# Edits to a minibinder against a histidine phosphatase family protein

## Sequences and site

Target, a histidine phosphatase family protein (possibly a single domain of it): MTIILMRHGKPDHPFAGRLSAQGLADWCEAYDLSLVSDGPPDRSISIARKAAVVVCSPLPRAHSSLERLGLHPHHVDALFSEVGIPLLRADRIQLPTFVWQAILRAMWFCGYAGETESLQHARARASRAADRLIALSQQGTVLLLGHGIMNKMIARELRKRGWQAEKHASSRHWSSAIYHRPLFNQFESSSAFRSQPPPRLSQERFSAPDQ

Starting minibinder, 94 residues: MARFRLPRRARRLARRAERLIRRRFPGVRSIRLVFFLDLRGGGSYYVVSRRRRRRGRSALFRFEVIDARGRRLYVFVHARPGRPPRLVFVSRAA

Predicted structure:
Amino acid sequence: MTIILMRHGKPDHPFAGRLSAQGLADWCEAYDLSLVSDGPPDRSISIARKAAVVVCSPLPRAHSSLERLGLHPHHVDALFSEVGIPLLRADRIQLPTFVWQAILRAMWFCGYAGETESLQHARARASRAADRLIALSQQGTVLLLGHGIMNKMIARELRKRGWQAEKHASSRHWSSAIYHRPLFNQFESSSAFRSQPPPRLSQERFSAPDQ
Amino acid sequence: MARFRLPRRARRLARRAERLIRRRFPGVRSIRLVFFLDLRGGGSYYVVSRRRRRRGRSALFRFEVIDARGRRLYVFVHARPGRPPRLVFVSRAA
Repeated sequence: MTIILMRHGKPDHPFAGRLSAQGLADWCEAYDLSLVSDGPPDRSISIARKAAVVVCSPLPRAHSSLERLGLHPHHVDALFSEVGIPLLRADRIQLPTFVWQAILRAMWFCGYAGETESLQHARARASRAADRLIALSQQGTVLLLGHGIMNKMIARELRKRGWQAEKHASSRHWSSAIYHRPLFNQFESSSAFRSQPPPRLSQERFSAPDQ
Repeated sequence: MARFRLPRRARRLARRAERLIRRRFPGVRSIRLVFFLDLRGGGSYYVVSRRRRRRGRSALFRFEVIDARGRRLYVFVHARPGRPPRLVFVSRAA
């Protein structure tokens, strides 16, 4: 059983210079509306072609990436959405976007969530996402077209369940991680897999642009 | 797919998005809202820092659409208060 975690392609979204907090929020809104404009590298195409079950984040850049791979999702679920970034709306300072993203993401990892999903909740969501992918992997090789940070959190949850990395993802667009079930079925019987209904509302705060 | 509820402010935007879909897809067999993302165009933090009416929220909607030929599509619509909704992207479901 194989699970592939692939990051979406490069969104067609302009590089921003210095922005206020309000300008960053507007920039992040445009990012969530953007589509992927590049083509996948040959290696990513070859890896994606192995998929029997295609799973996708609900965001446009993930769906656009699948279109570029010539694939259509069998499953779309908010479980696979990117983690949000806490946004400030006050125009107190102007910073380059990458500096804003680094600061706000660091604050999020240190426990500041504002109105976004907390790190604790995102870890719980990643746990449910991993269980979902494991269940689907019984039907064949699973491809998730998702996002950088959530895919890394899901990968950690797969490792906790004894899944073994063939390949780790880089920080690049189109990069993939590849996980195999352990050779012995003992982890399947000892898994903390829980069948839980998804949250009733999948209202996602948009995620920061992928780093 | 589990059913979800929209906040009151988003329901009006969703109805406008659905009307756009009916115009753009003549003979559409079904339209089902399956995803909503609040794009933070008027979040609560912004309201605190301003004395005027807070800006209307913009939303990204994803609909599952069965078109006139029976094809399953995902249709993405961007909606803002006081502006026409805009079709962002259309993709096929498997």

In the starting model, the binder's strands lay across a site made of target helices and loops. Binder residues F35, L60, Y74, F76, H78 and F89 covered a largely nonpolar patch that included target L33, L35, P58, L59, P60, H63 and V76. The loop after the binder's strand 1 met the target's acidic E29, D32 and E115, while the binder's C terminus ran alongside target H72, P73 and H74.

All structures were computed, and each effect was judged by a structure prediction model's interface score, with nothing measured in the laboratory. Each design was compared with its parent, the best design up to that point.

## Strand 1, the loops and outlying positions

S44M, in the loop after strand 1, left predicted binding essentially unchanged. The serine had no stable contact with the target, whereas the longer methionine reached target G84. The binder shifted, and its S91 came away from target E67. The gain and loss may have offset each other, and the edit was not kept.

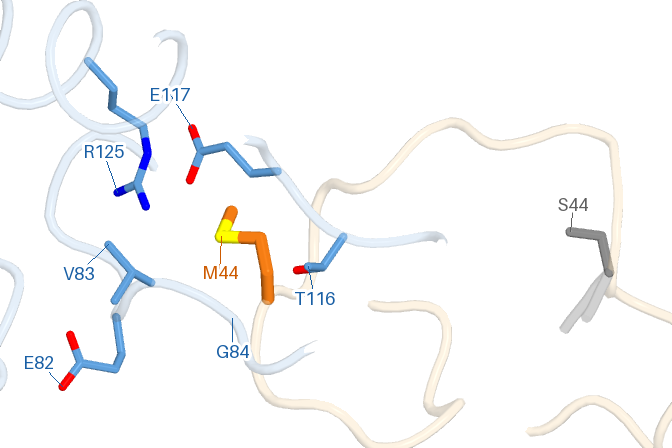
S44M near target V83, G84 and T116, with the parent superposed on the new pose, the old side chain in gray, the new one in orange and target residues in blue. Here and below, any dashes link polar atoms that lie close in one sampled model; the text counts only contacts that most of the models share.

L37F, in strand 1, gave a poorer predicted binder. The leucine had rested against target D32, but the phenylalanine met target L59 in a shifted pose. Binder F35 lost its own contact with that leucine, and binder L60 separated from target L33. The larger ring may have found room at its neighbours' expense.

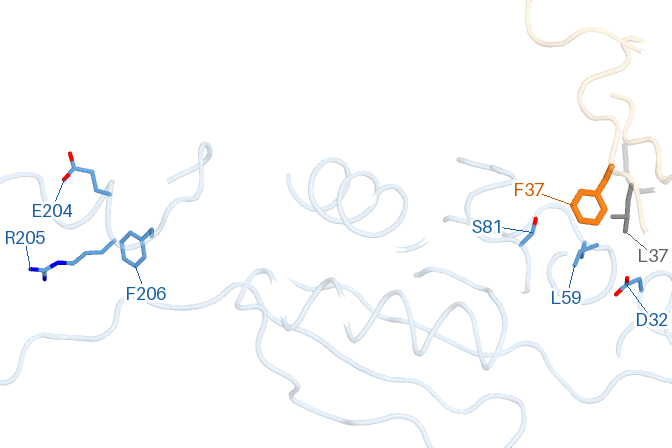
L37F with target D32, L59 and S81.

With A94M, at the C terminus, the modelled interface deteriorated. The alanine had touched target H72 and H74 and formed a main-chain hydrogen bond with target P73, of which methionine retained only the H72 contact. As the binder moved, its V88 reached target L33 and its R92 gained a backbone hydrogen bond to target H72, but its L39 and S91 left target D32 and E67, respectively. A small side chain probably allowed the two backbones to approach more closely.

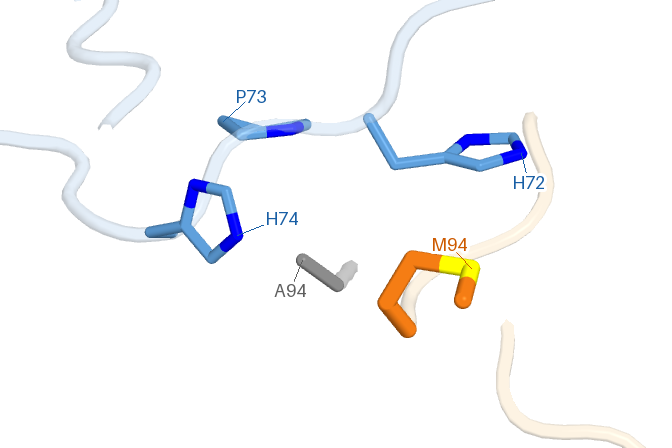
A94M beside target H72, P73 and H74.

R50E, in helix 2, was neither superior nor inferior by the score. Although the pose shifted, neither residue made a lasting contact with the target, which may explain why a charge reversal was tolerated. The edit was not carried forward.

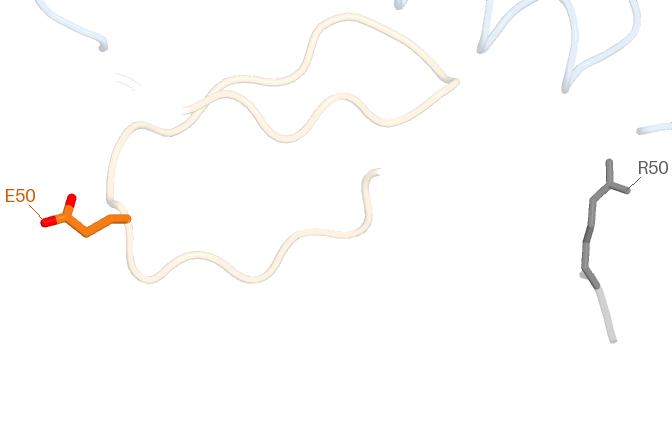
R50E with the parent superposed on the new pose and no target residue near enough to draw.

L39N, in the loop after strand 1, reduced predicted binding. The leucine had lain against target E29, D32 and L33, and the asparagine held none of them consistently. The binder resettled with its Y45 on target C28 and its V88 on target L33, without making up the difference. Despite the nearby acids, this position appeared to suit a nonpolar side chain, which can cover both a leucine and the carbon stems of acidic residues.

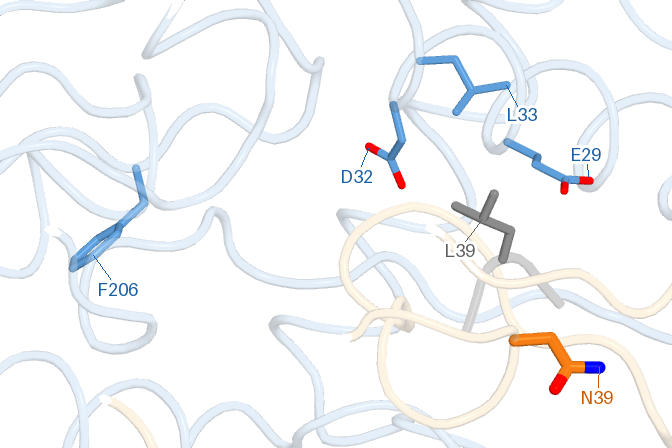
L39N with target E29, D32 and L33.

## Strands 1 and 2

L60I, in strand 2, was inferior by the score to the parent, which was still the starting design. Both isomers contacted target L33 and P60. However, the pose moved, separating binder F35 from target L59 and binder S91 from target E67, while binder R92 gained a backbone hydrogen bond to target H72. Isoleucine branches closer to the backbone, which may have altered how the sheet sat on the target.

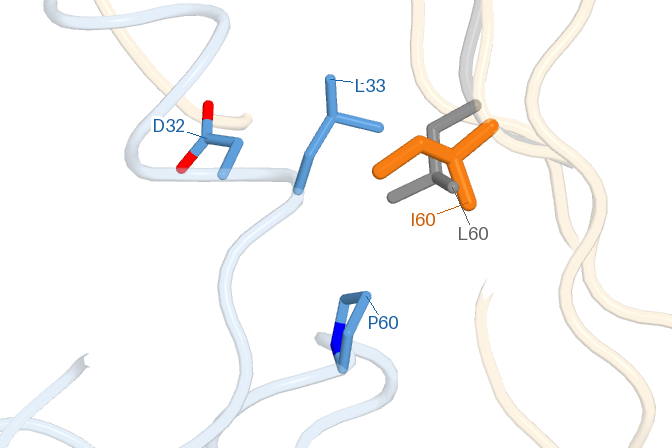
L60I with target D32, L33 and P60.

F36R, in strand 1, gave a better predicted binder and became the parent. Neither side chain had a stable target contact, so the benefit was presumably indirect. In the adjusted pose, the following loop engaged further: binder R40 met target L87, and binder G41 and G42 formed backbone hydrogen bonds to target E29, although binder L39 lost target D32. Backbone amides are good partners for a carboxylate, but the contacts did not reveal why the arginine favored this arrangement.

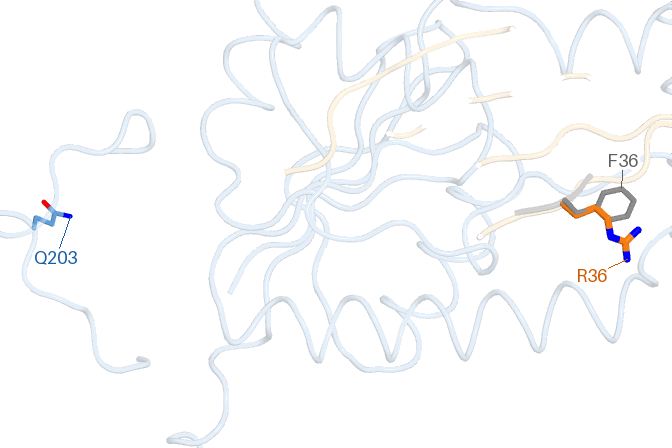
F36R with target Q203.

When R62L was added in strand 2, the modelled interface improved, and this design became the parent. The arginine had contacted target P58 and V76, and the leucine kept only P58. Elsewhere, binder F35, Y74 and F76 gained contacts with target A78, P73 and P58, respectively, while a backbone hydrogen bond between binder R92 and target E67 was lost. Replacing a long, charged side chain on this nonpolar surface may have let the surrounding aromatic rings settle more closely.

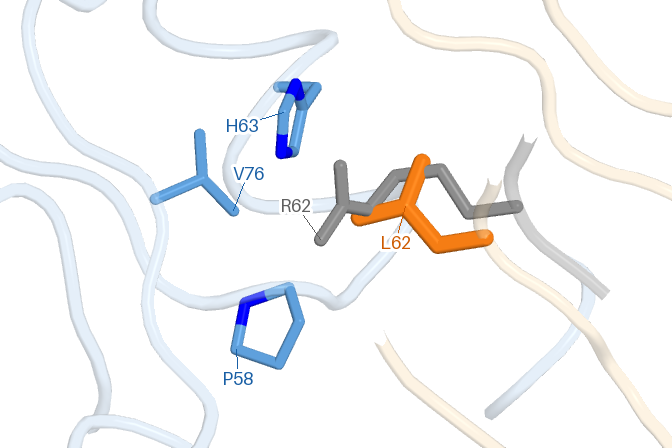
R62L with target P58, H63 and V76.

## The glycines after strand 1

G42K made no appreciable difference to predicted binding. In this comparison the parent's G42 formed a backbone hydrogen bond to target D26, and the lysine preserved it. The added positive charge found no steady salt bridge despite its acidic surroundings, and glycine was retained.

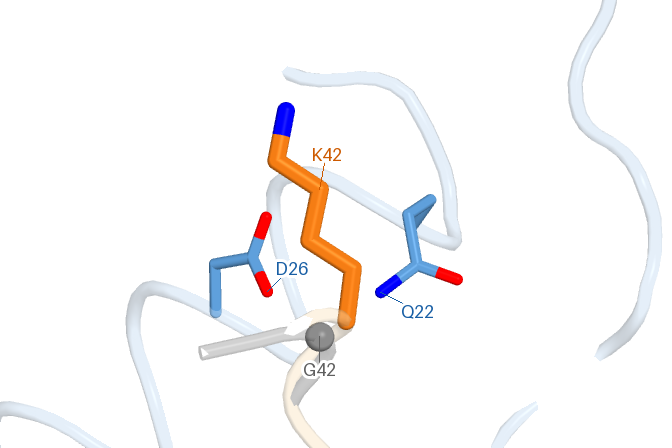
G42K beside target Q22 and D26.

G41R, one position earlier in the loop, was expected to hurt binding. The glycine's backbone hydrogen bond to target E29 disappeared, the pose shifted, and the arginine found no consistent partner. That bond may have depended on the close approach or backbone geometry that glycine permits.

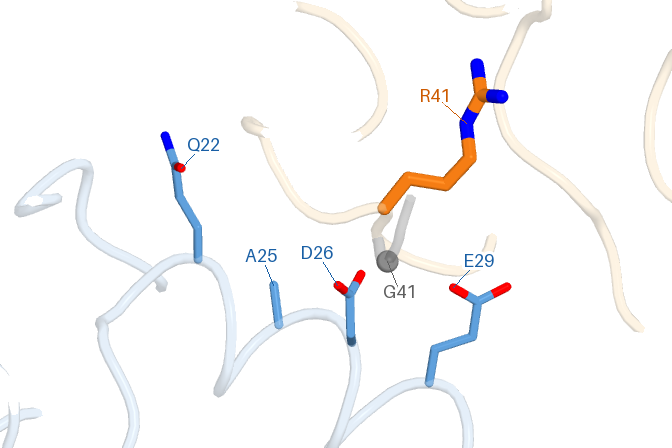
G41R with target Q22, A25, D26 and E29.

## Strands 3 and 4 and the periphery

F76L, in strand 3, produced a much poorer predicted binder. The phenylalanine had spanned target P58, L59, P60 and H63 in the middle of the site. With leucine, the binder adopted a different pose, in which the residue only grazed target A102, I103 and A106. Aromatic rings stack well against proline and histidine, and this one probably anchored the pose in a way the smaller aliphatic group could not.

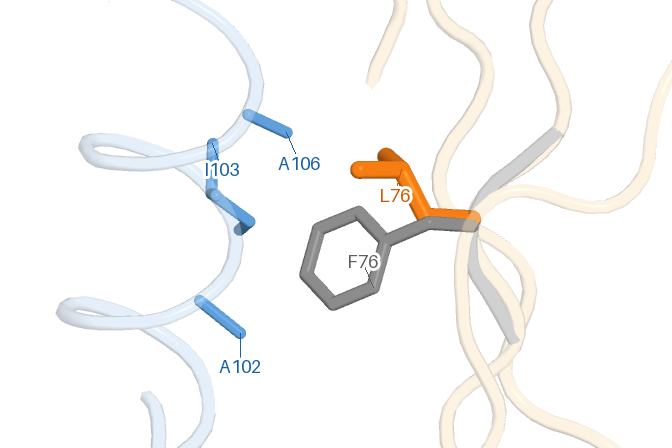
F76L with target A102, I103 and A106, and the parent superposed on the new pose.

V88E, in strand 4, sharply reduced predicted binding. The valine had made only marginal contact with target L33, yet the glutamate design could not be placed on the target with confidence. A charge beside the nonpolar patch may have been costly to bury, or the strand may have needed valine's preference for sheets. Without a reliable pose, the cause remained uncertain.

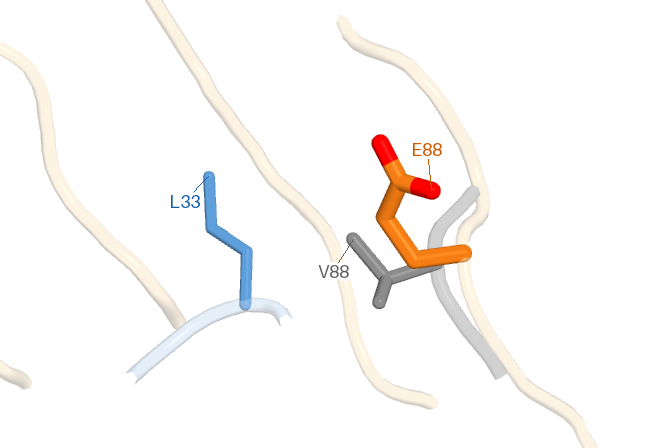
V88E near target L33, with the edited design superposed on the parent's pose.

F89L, also in strand 4, was about level with the parent by the score. The leucine kept the ring's contacts with target L35, H63 and S64 but not E67, and binder V88 now settled against target L33 and P60. A nonpolar side chain seemed sufficient here without a ring. The parent was retained.

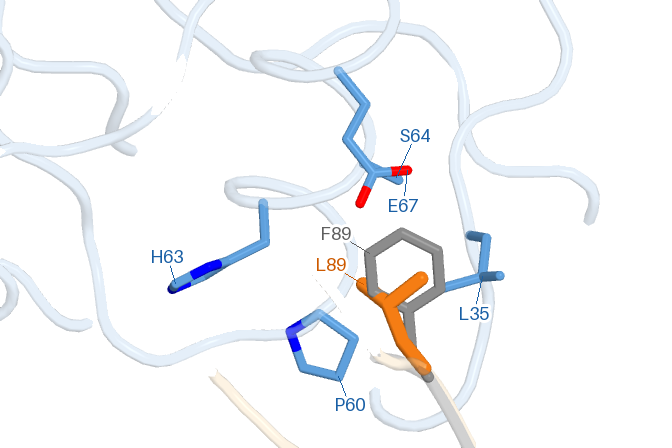
F89L with target L35, P60, H63, S64 and E67.

With H78Y, in strand 3, predicted binding was effectively unchanged. The tyrosine maintained the histidine's contact with target L33 and also lay against target E29, forming a hydrogen bond to it. That bond may have done little more than replace bonds to water, and the edit was not adopted.

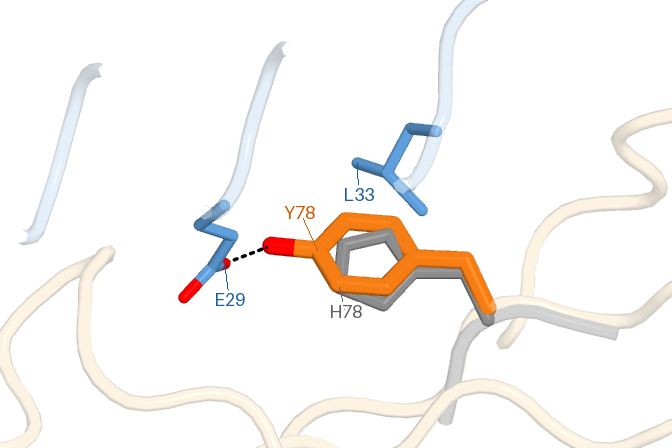
H78Y with target E29 and L33.

V28A, in a binder loop, was expected neither to help nor to hurt. Neither valine nor alanine engaged the target steadily, consistent with a position outside the interface. The parent stayed the same.

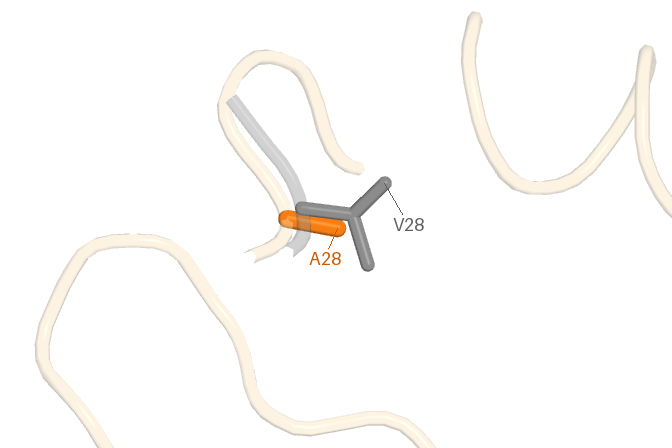
V28A, with no target residue near enough to draw.

## The interface as a whole

The best design overall was F36R+R62L, which was superior to the starting design by the score and had a confidently predicted interface.

Final sequence: MARFRLPRRARRLARRAERLIRRRFPGVRSIRLVFRLDLRGGGSYYVVSRRRRRRGRSALFLFEVIDARGRRLYVFVHARPGRPPRLVFVSRAA

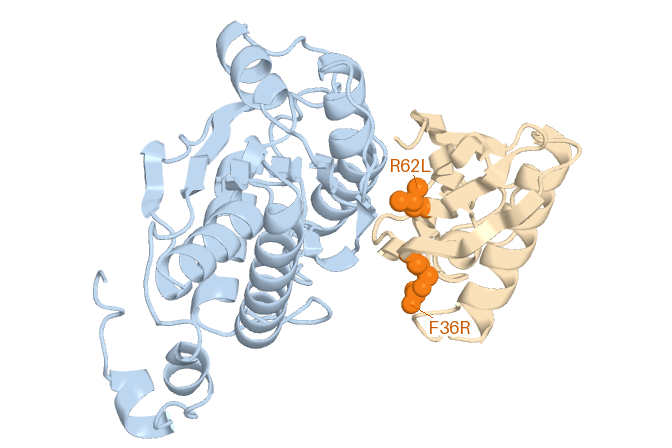
The whole final complex, with the target in pale blue, the binder in pale orange and the F36R+R62L side chains as orange spheres.

The predictions favored a nonpolar sheet face over target L33, L35 and the stretch from P58 to H63. On the binder, this meant an aromatic ring at 76, leucine over isoleucine at 60, leucine over phenylalanine at 37, and leucine over arginine at 62. Position 89 accepted either phenylalanine or leucine, and 78 either histidine or tyrosine. Binder F35 and Y74 also lined this face but were never varied.

At the edges, the predictions favored backbone hydrogen bonds from small binder residues, namely G41 to target E29 and A94 to target P73, together with a nonpolar side chain at binder position 39. Arginine was preferred to phenylalanine at binder position 36, apparently through the seating of the adjoining loop. The changes to avoid, as modelled, were above all loss of the ring at binder position 76 and a negative charge at 88, followed by added bulk at 37, 41 or 94, branching near the backbone at 60, and a short polar side chain at 39.